Mutating a minibinder against Ruania 3-hydroxyacyl-CoA dehydrogenase

Target, 3-hydroxyacyl-CoA dehydrogenase from Ruania: MSVLTAPAAPAPLKPVRPDPGSGWDPVAFTAAAGSYHTGDDDLPVRPQLVWSNGRLRELPDPQTWAGTVVRACVEALHGTRATAQLHRWLDPEVFTALHRRATLAARIRRGPPRGRAVRIRRVRPCRVAPGIWEAAVVLVDGRRVRAAAVRIEEHRGHWRATAVQIA

Starting binder: SSSSIREELRELLEVLQALRKVARRMSRRSKGGRRPWRRMRRNLRLLKEQVEDLLAKSDSISSEELQEALQKLIRKFLRVLDADQ

Computed backbone of the complex, before any changes:
């Protein structure tokens, strides 16, 4: 029996919390509402207990994980994160699409990867079904504000992104 | 200052445009049905129009009024993000 026949569970990405940043934060984007759940109630990590394969499993907070995977995808498009690092966290079709986009981005860039900071500003999750979440994500990519959407699904005790749209 | 508030409005406008694009794409791909993402698209369009209107008149109102209007638009934006069932 070797490790190659029973791959280890995917290591979780480092969590990111929504970052207040400039402009929209905390006053313009979050502070006036006070009671809404994105700024004031944002906890670092809130595990989710799911029933999977006949066992109770613990998964990272879906809101935090959605932002984390979007950050990682954008970093892959910049060339600062190898797409292979995402293989276990993305559905195969999503991974293939990301890889193609990252390859095209590298050709267009015609130079070394850009080290632009990617910061998640807001994640608005929606539970679609048990173990299935879709989220809108607002992020800052260098100095540019961008948006993404993601669907994440529990798969064998881990989150996987099964749709990723980055604008 | 009024100029920094206008910059925040322009940033909000860019976010609204970007979110509308991804919401359109997700409405074709959602497992929860297309209606929540299509509703988000519609609400984002209406809000985008309100931000554009405020920007157009931003030179003619005080910075205090502009800040208050911006806060109102931000609250509407957050409700758009939270309101789907």
């Amino acid at each position: 029996m070797s490790v190659l026949t029973a791959p280890a569970a995917p290591a979780p990405l480092k969590p990111v919390r929504p970052d207040p940043g400039s402009g929209w934060d905390p006053v313009a984007f979050t502070a006036a509402a006070g009671s809404y759940h994105t700024g004031d109630d944002d906890l670092p990590v809130r595990p989710q207990l799911v029933w999977s394969n006949g066992r109770l499993r613990e998964l990272p907070d879906p809101q935090t994980w959605a932002g984390t995977v979007v950050r990682a995808c954008v970093e892959a498009l910049h060339g600062t994160r190898a797409t292979a690092q995402l293989h276990r966290w993305l559905d195969p079709e999503v991974f293939t699409a990301l890889h193609r986009r990252a390859t095209l981005a590298a050709r267009i860039r015609r130079g070394p990867p850009r080290g632009r900071a990617v910061r998640i500003r807001r994640v608005r999750p929606c539970r679609v079904a048990p173990g299935i979440w879709e989220a809108a994500v607002v992020l800052v990519d260098g100095r540019r504000v961008r948006a993404a959407a993601v669907r994440i699904e529990e798969h064998r005790g881990h989150w996987r992104a099964t749709a990723v749209q980055i604008a | 200052s009024s100029s920094s508030i206008r910059e925040e409005l322009r940033e909000l406008l860019e976010v609204l445009q970007a979110l509308r694009k991804v919401a359109r794409r997700m409405s074709r791909r959602s497992k929860g049905g297309r209606r929540p993402w299509r509703r988000m698209r519609r609400n984002l369009r209406l809000l985008k129009e309100q931000v554009e209107d405020l920007l157009a008149k931003s030179d003619s109102i005080s910075s205090e009024e502009l800040q208050e209007a911006l806060q109102k638009l931000i609250r509407k934006f957050l409700r758009v993000l939270d309101a789907d069932q």

None of these binders has been made or tested, so every structure and binding effect is a prediction.

Trial 1. Q: What happens when the binder takes leucine 12 to glutamine, lysine 31 to methionine, leucine 78 to phenylalanine and aspartate 82 to alanine? Leu12 and Leu78 rest on the target's Trp24 and Phe29, Lys31 forms a salt bridge with its Glu153, and Asp82 grazes its His37 and Arg124. A: Predicted affinity falls sharply, and the starting design stays. No reliable pose emerges, so no single mutation can be blamed.

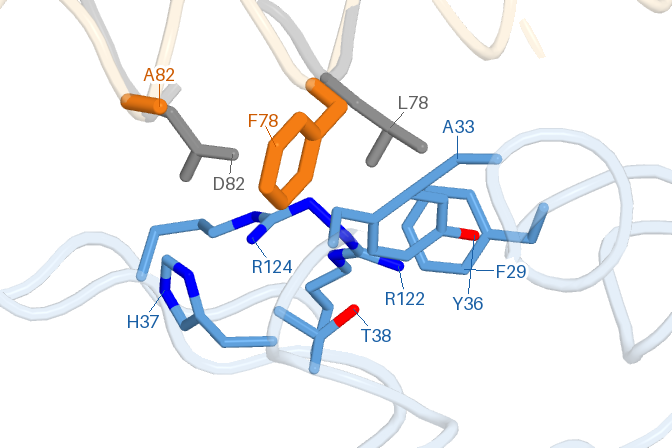
Leucine 78 to phenylalanine and aspartate 82 to alanine near target Phe29, His37 and Arg124, with old side chains gray, new ones orange and target residues blue. Here and below, any dashes link polar atoms that lie close in one sampled model; the text follows the consensus of the predictions, so the two can differ.

Trial 2. Q: In the binder's first helix, Ala18 sits against target Ala147. What does alanine 18 to glycine do? A: It is predicted to bind better and is kept. Gly18 only brushes target Ala147 and Ala167, while binder Glu14 gains a salt bridge to target Arg144. Removing the methyl group may let the helix settle differently against the strands.

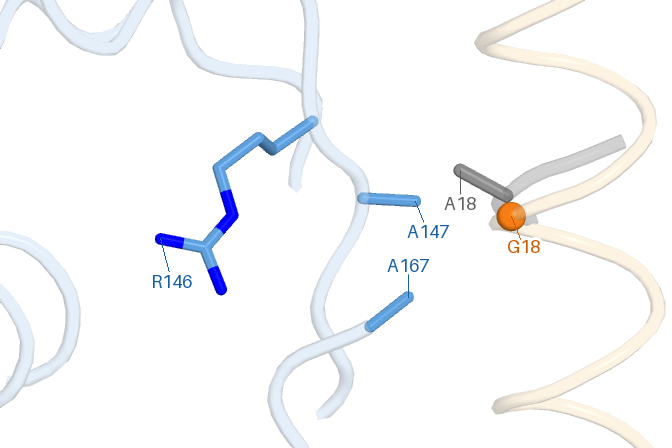
Alanine 18 to glycine beside target Arg146, Ala147 and Ala167.

Trial 3. Q: How about glutamate 11 to aspartate, methionine 26 to lysine and leucine 81 to isoleucine? Binder Glu11 hydrogen-bonds to target Trp24, Met26 lies on the target's Glu134, Ala149, Ala163 and Gln165, and Leu81 meets its Arg122 and Arg124. A: The variant badly underperforms in silico and is dropped, with no dependable pose. Placing lysine's charge against the target's alanines may be costly, though that mutation is not isolated.

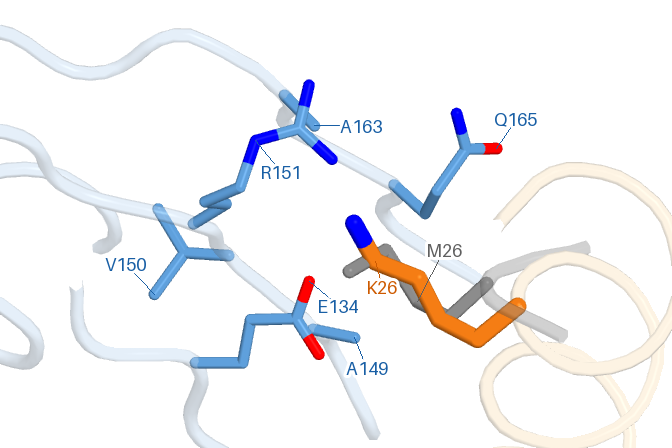
Methionine 26 to lysine among target Glu134, Ala149, Arg151 and Gln165.

Trial 4. Q: What follows from arginine 25 to glycine, glycine 32 to glutamate and alanine 83 to proline? Binder Arg25 hydrogen-bonds to target Gln165, second-helix Gly32 skims target Val128 and Glu134, and Ala83 in the tail has no lasting contact. A: Predicted affinity rises greatly, making this the best design so far. Glu32 lies on target Val128 and forms a salt bridge with target Arg151, which binder Ser30 now also hydrogen-bonds. Gly25 and Pro83 touch the target only lightly. Pairing an acid with Arg151 is a plausible reason, but the mutations share the credit.

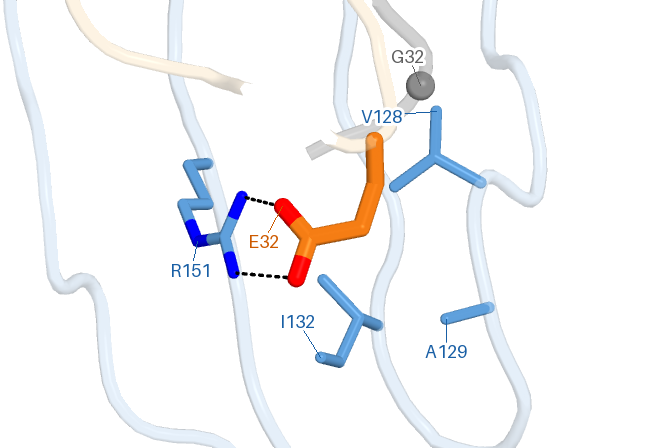
Glycine 32 to glutamate near target Val128, Ile132 and Arg151.

Trial 5. Q: Asp82, in the binder's tail, just reaches target Arg124. Does aspartate 82 to glutamate matter? A: Predicted affinity holds steady, and the mutation is not kept. Glu82 makes a backbone hydrogen bond to Arg124, and binder Asp84 gains a salt bridge to it. Bonds from a flexible tail may be worth little.

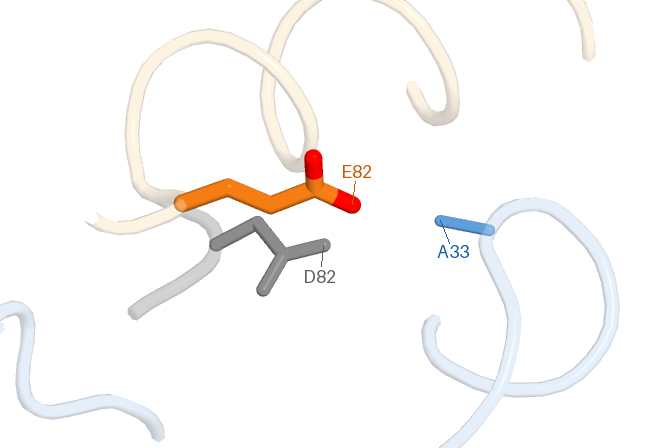
Aspartate 82 to glutamate near target Ala33.

Trial 6. Q: What about glutamate 11 to arginine, glycine 18 to glutamate, tryptophan 37 to glutamate and aspartate 82 to serine? Binder Glu11 bonds to target Trp24, while Gly18 and Asp82 make glancing contacts. Trp37, in the second helix, hydrogen-bonds to the target's Glu134 and covers its Ala135, Ala136 and Ala149. A: The calculation strongly disfavors the set, which yields no trustworthy pose and is discarded. One suspect is Glu37, which would uncover the alanine patch and bring a like charge near Glu134.

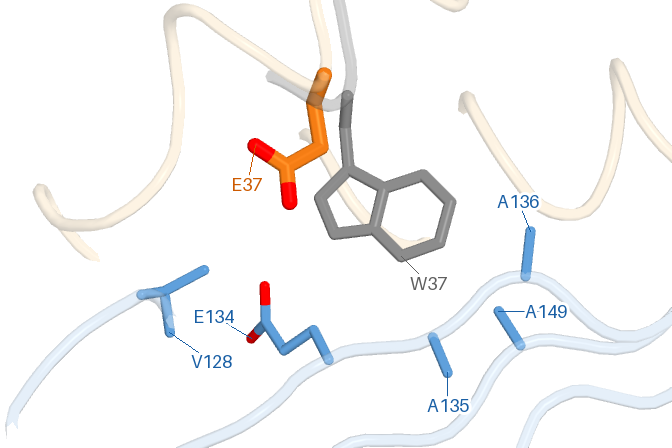
Tryptophan 37 to glutamate by target Glu134, Ala135, Ala136 and Ala149.

Trial 7. Q: How does the binder fare with glutamate 14 to glutamine and, in its third helix, phenylalanine 77 to tyrosine, leucine 78 to aspartate and leucine 81 to methionine? Glu14 now only grazes the target's Arg144, Phe77 its Phe29 and Val138, and Leu78 its Arg122. Leu81 leans on its Arg122 and Arg124. A: This variant outperforms the best design so far in silico and replaces it. Gln14 hydrogen-bonds to the backbone of target Val145, while Tyr77 stays peripheral. Asp78 forms a salt bridge with Arg122, Met81 adds a backbone hydrogen bond to that arginine, and binder Glu11 pairs with target Arg121. Acids probably suit this arginine-rich strand, although no mutation is tested alone.

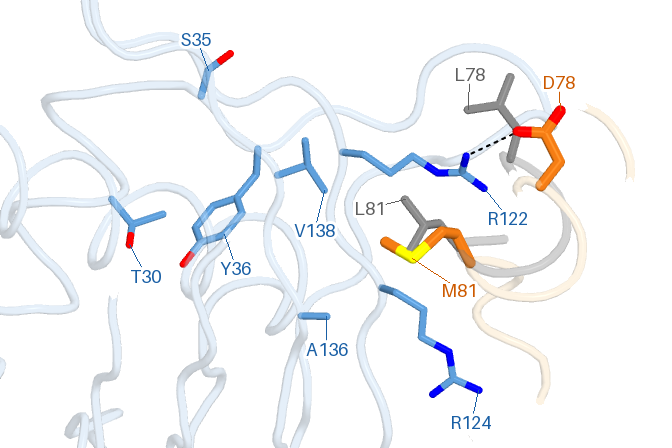
Leucine 81 to methionine and leucine 78 to aspartate near target Arg122, Arg124 and Val138.

Trial 8. Q: What comes of glutamate 11 to aspartate, glutamine 14 to glutamate, glycine 25 to threonine and glutamate 32 to tyrosine? Binder Glu11 and Glu32 pair with target Arg121 and Arg151, Gln14 bonds to target Val145, and Gly25 brushes target Gln165. A: The result is predicted to bind much worse and is set aside. Asp11 keeps its salt bridge, Thr25 rests on Gln165, and Tyr32 spreads over target Val128, Ile132, Arg151 and Glu153. However, the salt bridge to Arg151 and the hydrogen bond to Val145 disappear, which may outweigh the added packing.

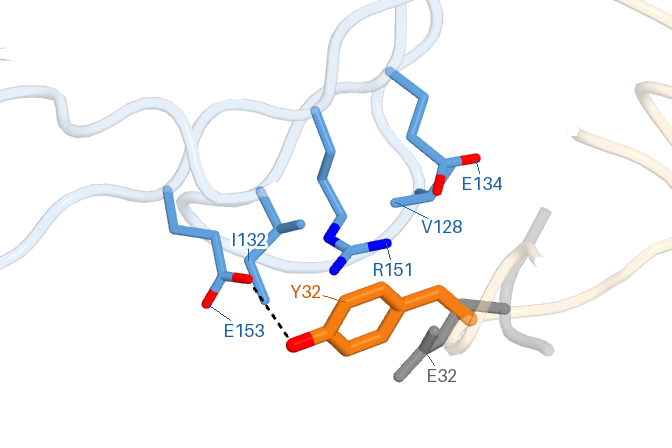
Glutamate 32 to tyrosine among target Val128, Ile132, Arg151 and Glu153.

Trial 9. Q: Leu55, in the binder's second helix, has no lasting contact with the target. What does leucine 55 to tyrosine do? A: The calculation is essentially indifferent, so leucine stays. The pose shifts, but Tyr55 also remains off the interface, which likely explains the tie.

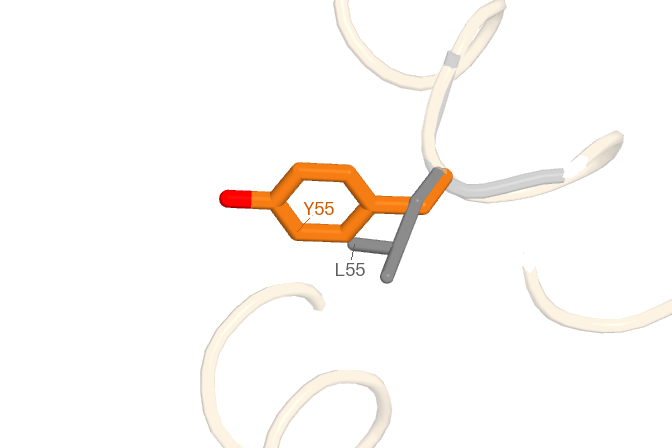
Leucine 55 to tyrosine, with no target residue close enough to draw.

Trial 10. Q: Arg29, ending the binder's first helix, has no stable target partner at this stage. What is the effect of arginine 29 to isoleucine? A: Predicted affinity hardly moves, and arginine remains. Ile29 skims target Ala163 and Gln165, and binder Met26 gains packing on Gln165. Binder Glu32 now sits near the like charge of target Glu134, so small effects may cancel.

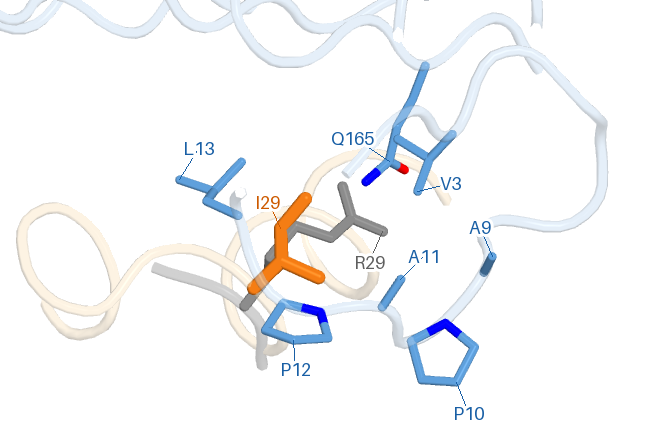
Arginine 29 to isoleucine near target Pro12, Leu13 and Gln165.

Trial 11. Q: What if the binder takes glutamate 11 to asparagine, leucine 19 to isoleucine, methionine 40 to glutamate and methionine 81 to phenylalanine? Glu11 pairs with the target's Arg121, Leu19 covers its Val138 and Ala147, Met40 its Arg124 and Ala136, and Met81 its Arg122 and Arg124. A: The combination is computed to be highly unfavorable and is not carried forward. The pose shifts, Asn11 and Glu40 lose steady contact, Ile19 leaves Val138, and Phe81 trades Arg122 for Ala136. Binder Ser30 also loses its bond to target Glu134. The damage probably comes from several losses together.

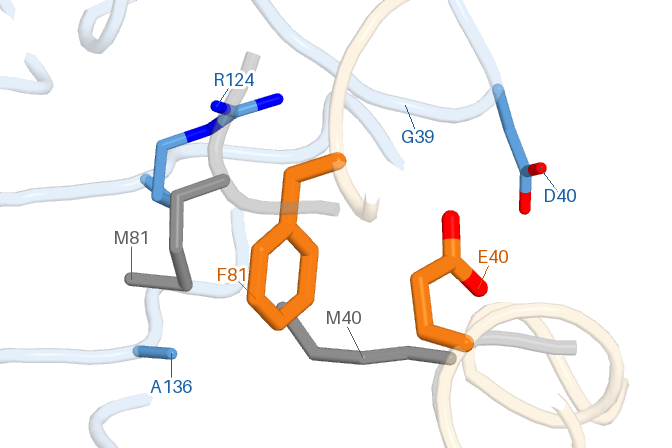
Methionine 81 to phenylalanine and methionine 40 to glutamate near target Arg124 and Ala136.

Trial 12. Q: What do valine 15 to alanine, leucine 55 to tyrosine and aspartate 84 to alanine do together? Val15, in the binder's first helix, nestles against target Val138 and Val145, while the other two have no steady contacts. A: The variant performs about equally in silico and is not adopted. Tyr55 and Ala84 gain no partners, and Ala15 only grazes the valines. Binder Gln14 now leans on Val145, perhaps compensating.

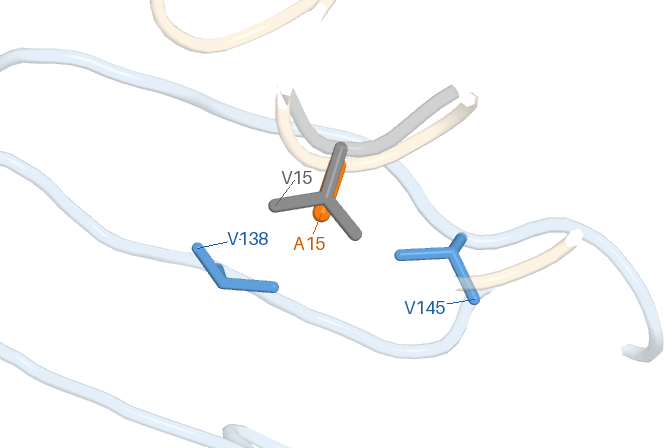
Valine 15 to alanine beside target Val138 and Val145.

Trial 13. Q: And valine 15 to alanine with aspartate 82 to glutamate and aspartate 84 to alanine? Binder Val15 starts on the same target valines, Asp82 brushes target Arg122 and Arg124, and Asp84 is free. A: Predicted binding is about the same, and the best design so far stands. Ala15 meets target Trp24, while Glu82 and Ala84 make backbone hydrogen bonds to target Arg124 and Pro125. Position 15 appears to tolerate a smaller side chain, and extra tail bonds again bring no net gain.

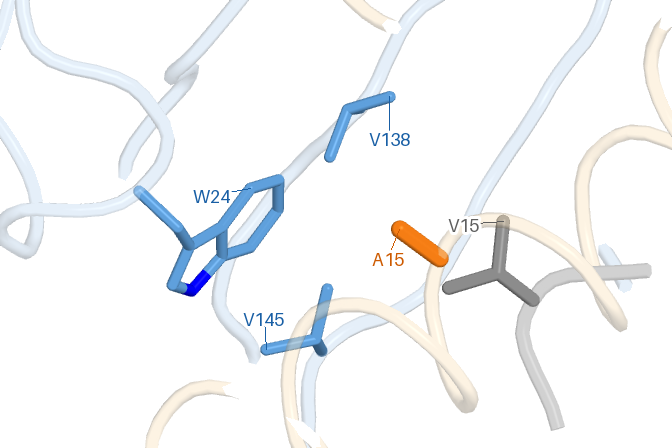
Valine 15 to alanine near target Trp24, Val138 and Val145.

Trial 14. Q: Asp59, in the binder's second helix, holds no steady target contact. How does aspartate 59 to proline fare? A: It is computed to be neutral and is left out. Pro59 is likewise off the interface. Proline often disrupts helices, but this position probably lies close enough to the helix end to tolerate it.

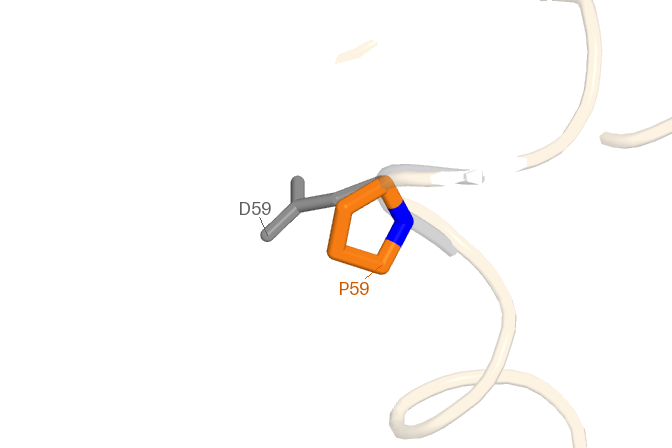
Aspartate 59 to proline, with no target residue in drawing range.

Trial 15. Q: Binder Met40, in the second helix, lies across target Arg124 and Ala136. What does methionine 40 to histidine do? A: Predicted affinity is about level, so methionine stays. His40 keeps Arg124 but loses Ala136, while binder Glu11, Leu12 and Val15 gain packing on target Trp24. These changes may offset each other.

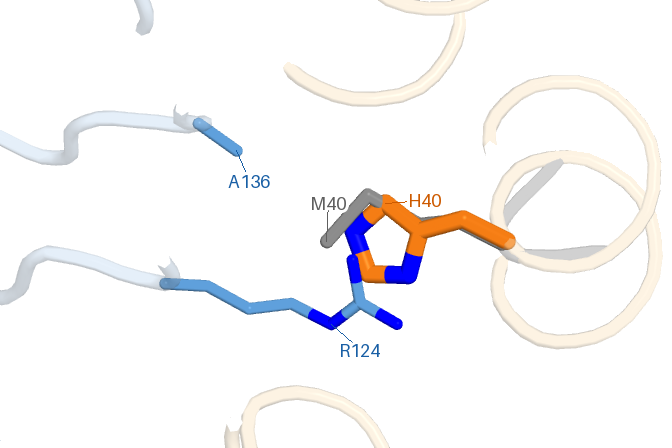
Methionine 40 to histidine beside target Arg124 and Ala136.

The best design overall comes from trial 7, carries the mutations of trials 2, 4 and 7, and is predicted to bind far better than the start: SSSSIREELRELLQVLQGLRKVARGMSRRSKEGRRPWRRMRRNLRLLKEQVEDLLAKSDSISSEELQEALQKLIRKYDRVMDPDQ

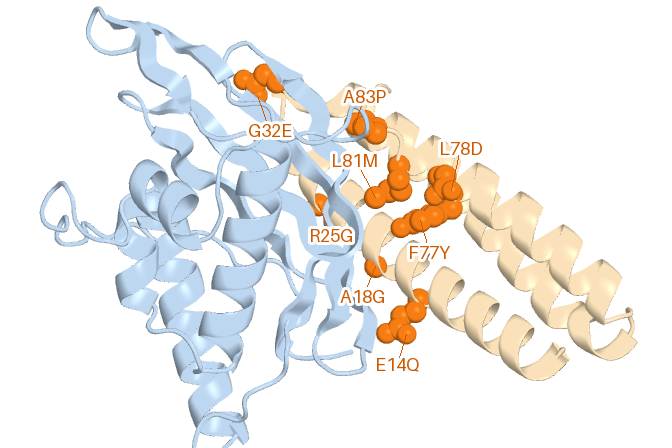
The final complex, with the target pale blue, the binder pale orange and side chains that differ from the start as orange spheres.

What does this target want? The predictions favor hydrophobic side chains across its strands. Binder Val15, Leu19 and Val22 cover the target's Val138, Val145 and Ala147 to Ala149, while binder Met26 and Trp37 lie over its Glu134 and neighboring alanines. Binder Met40 and Met81 rest against target Arg124. Alanine seems tolerable at position 15, as does histidine at 40, and glycine is favored over alanine at 18.

Around that core, the predictions favor acids facing arginines: binder Glu11, Glu32 and Asp78 pair with target Arg121, Arg151 and Arg122. Binder Ser30 and Trp37 supply hydrogen bonds to target Glu134, and binder Gln14 supplies one to the backbone of target Val145.

The calculations disfavor variants that put charges at binder positions 18, 26, 37 or 40, or that replace Glu11 or Glu32, although each of these changes comes bundled with others. Extra bonds from the tail and mutations away from the interface offer little predicted benefit.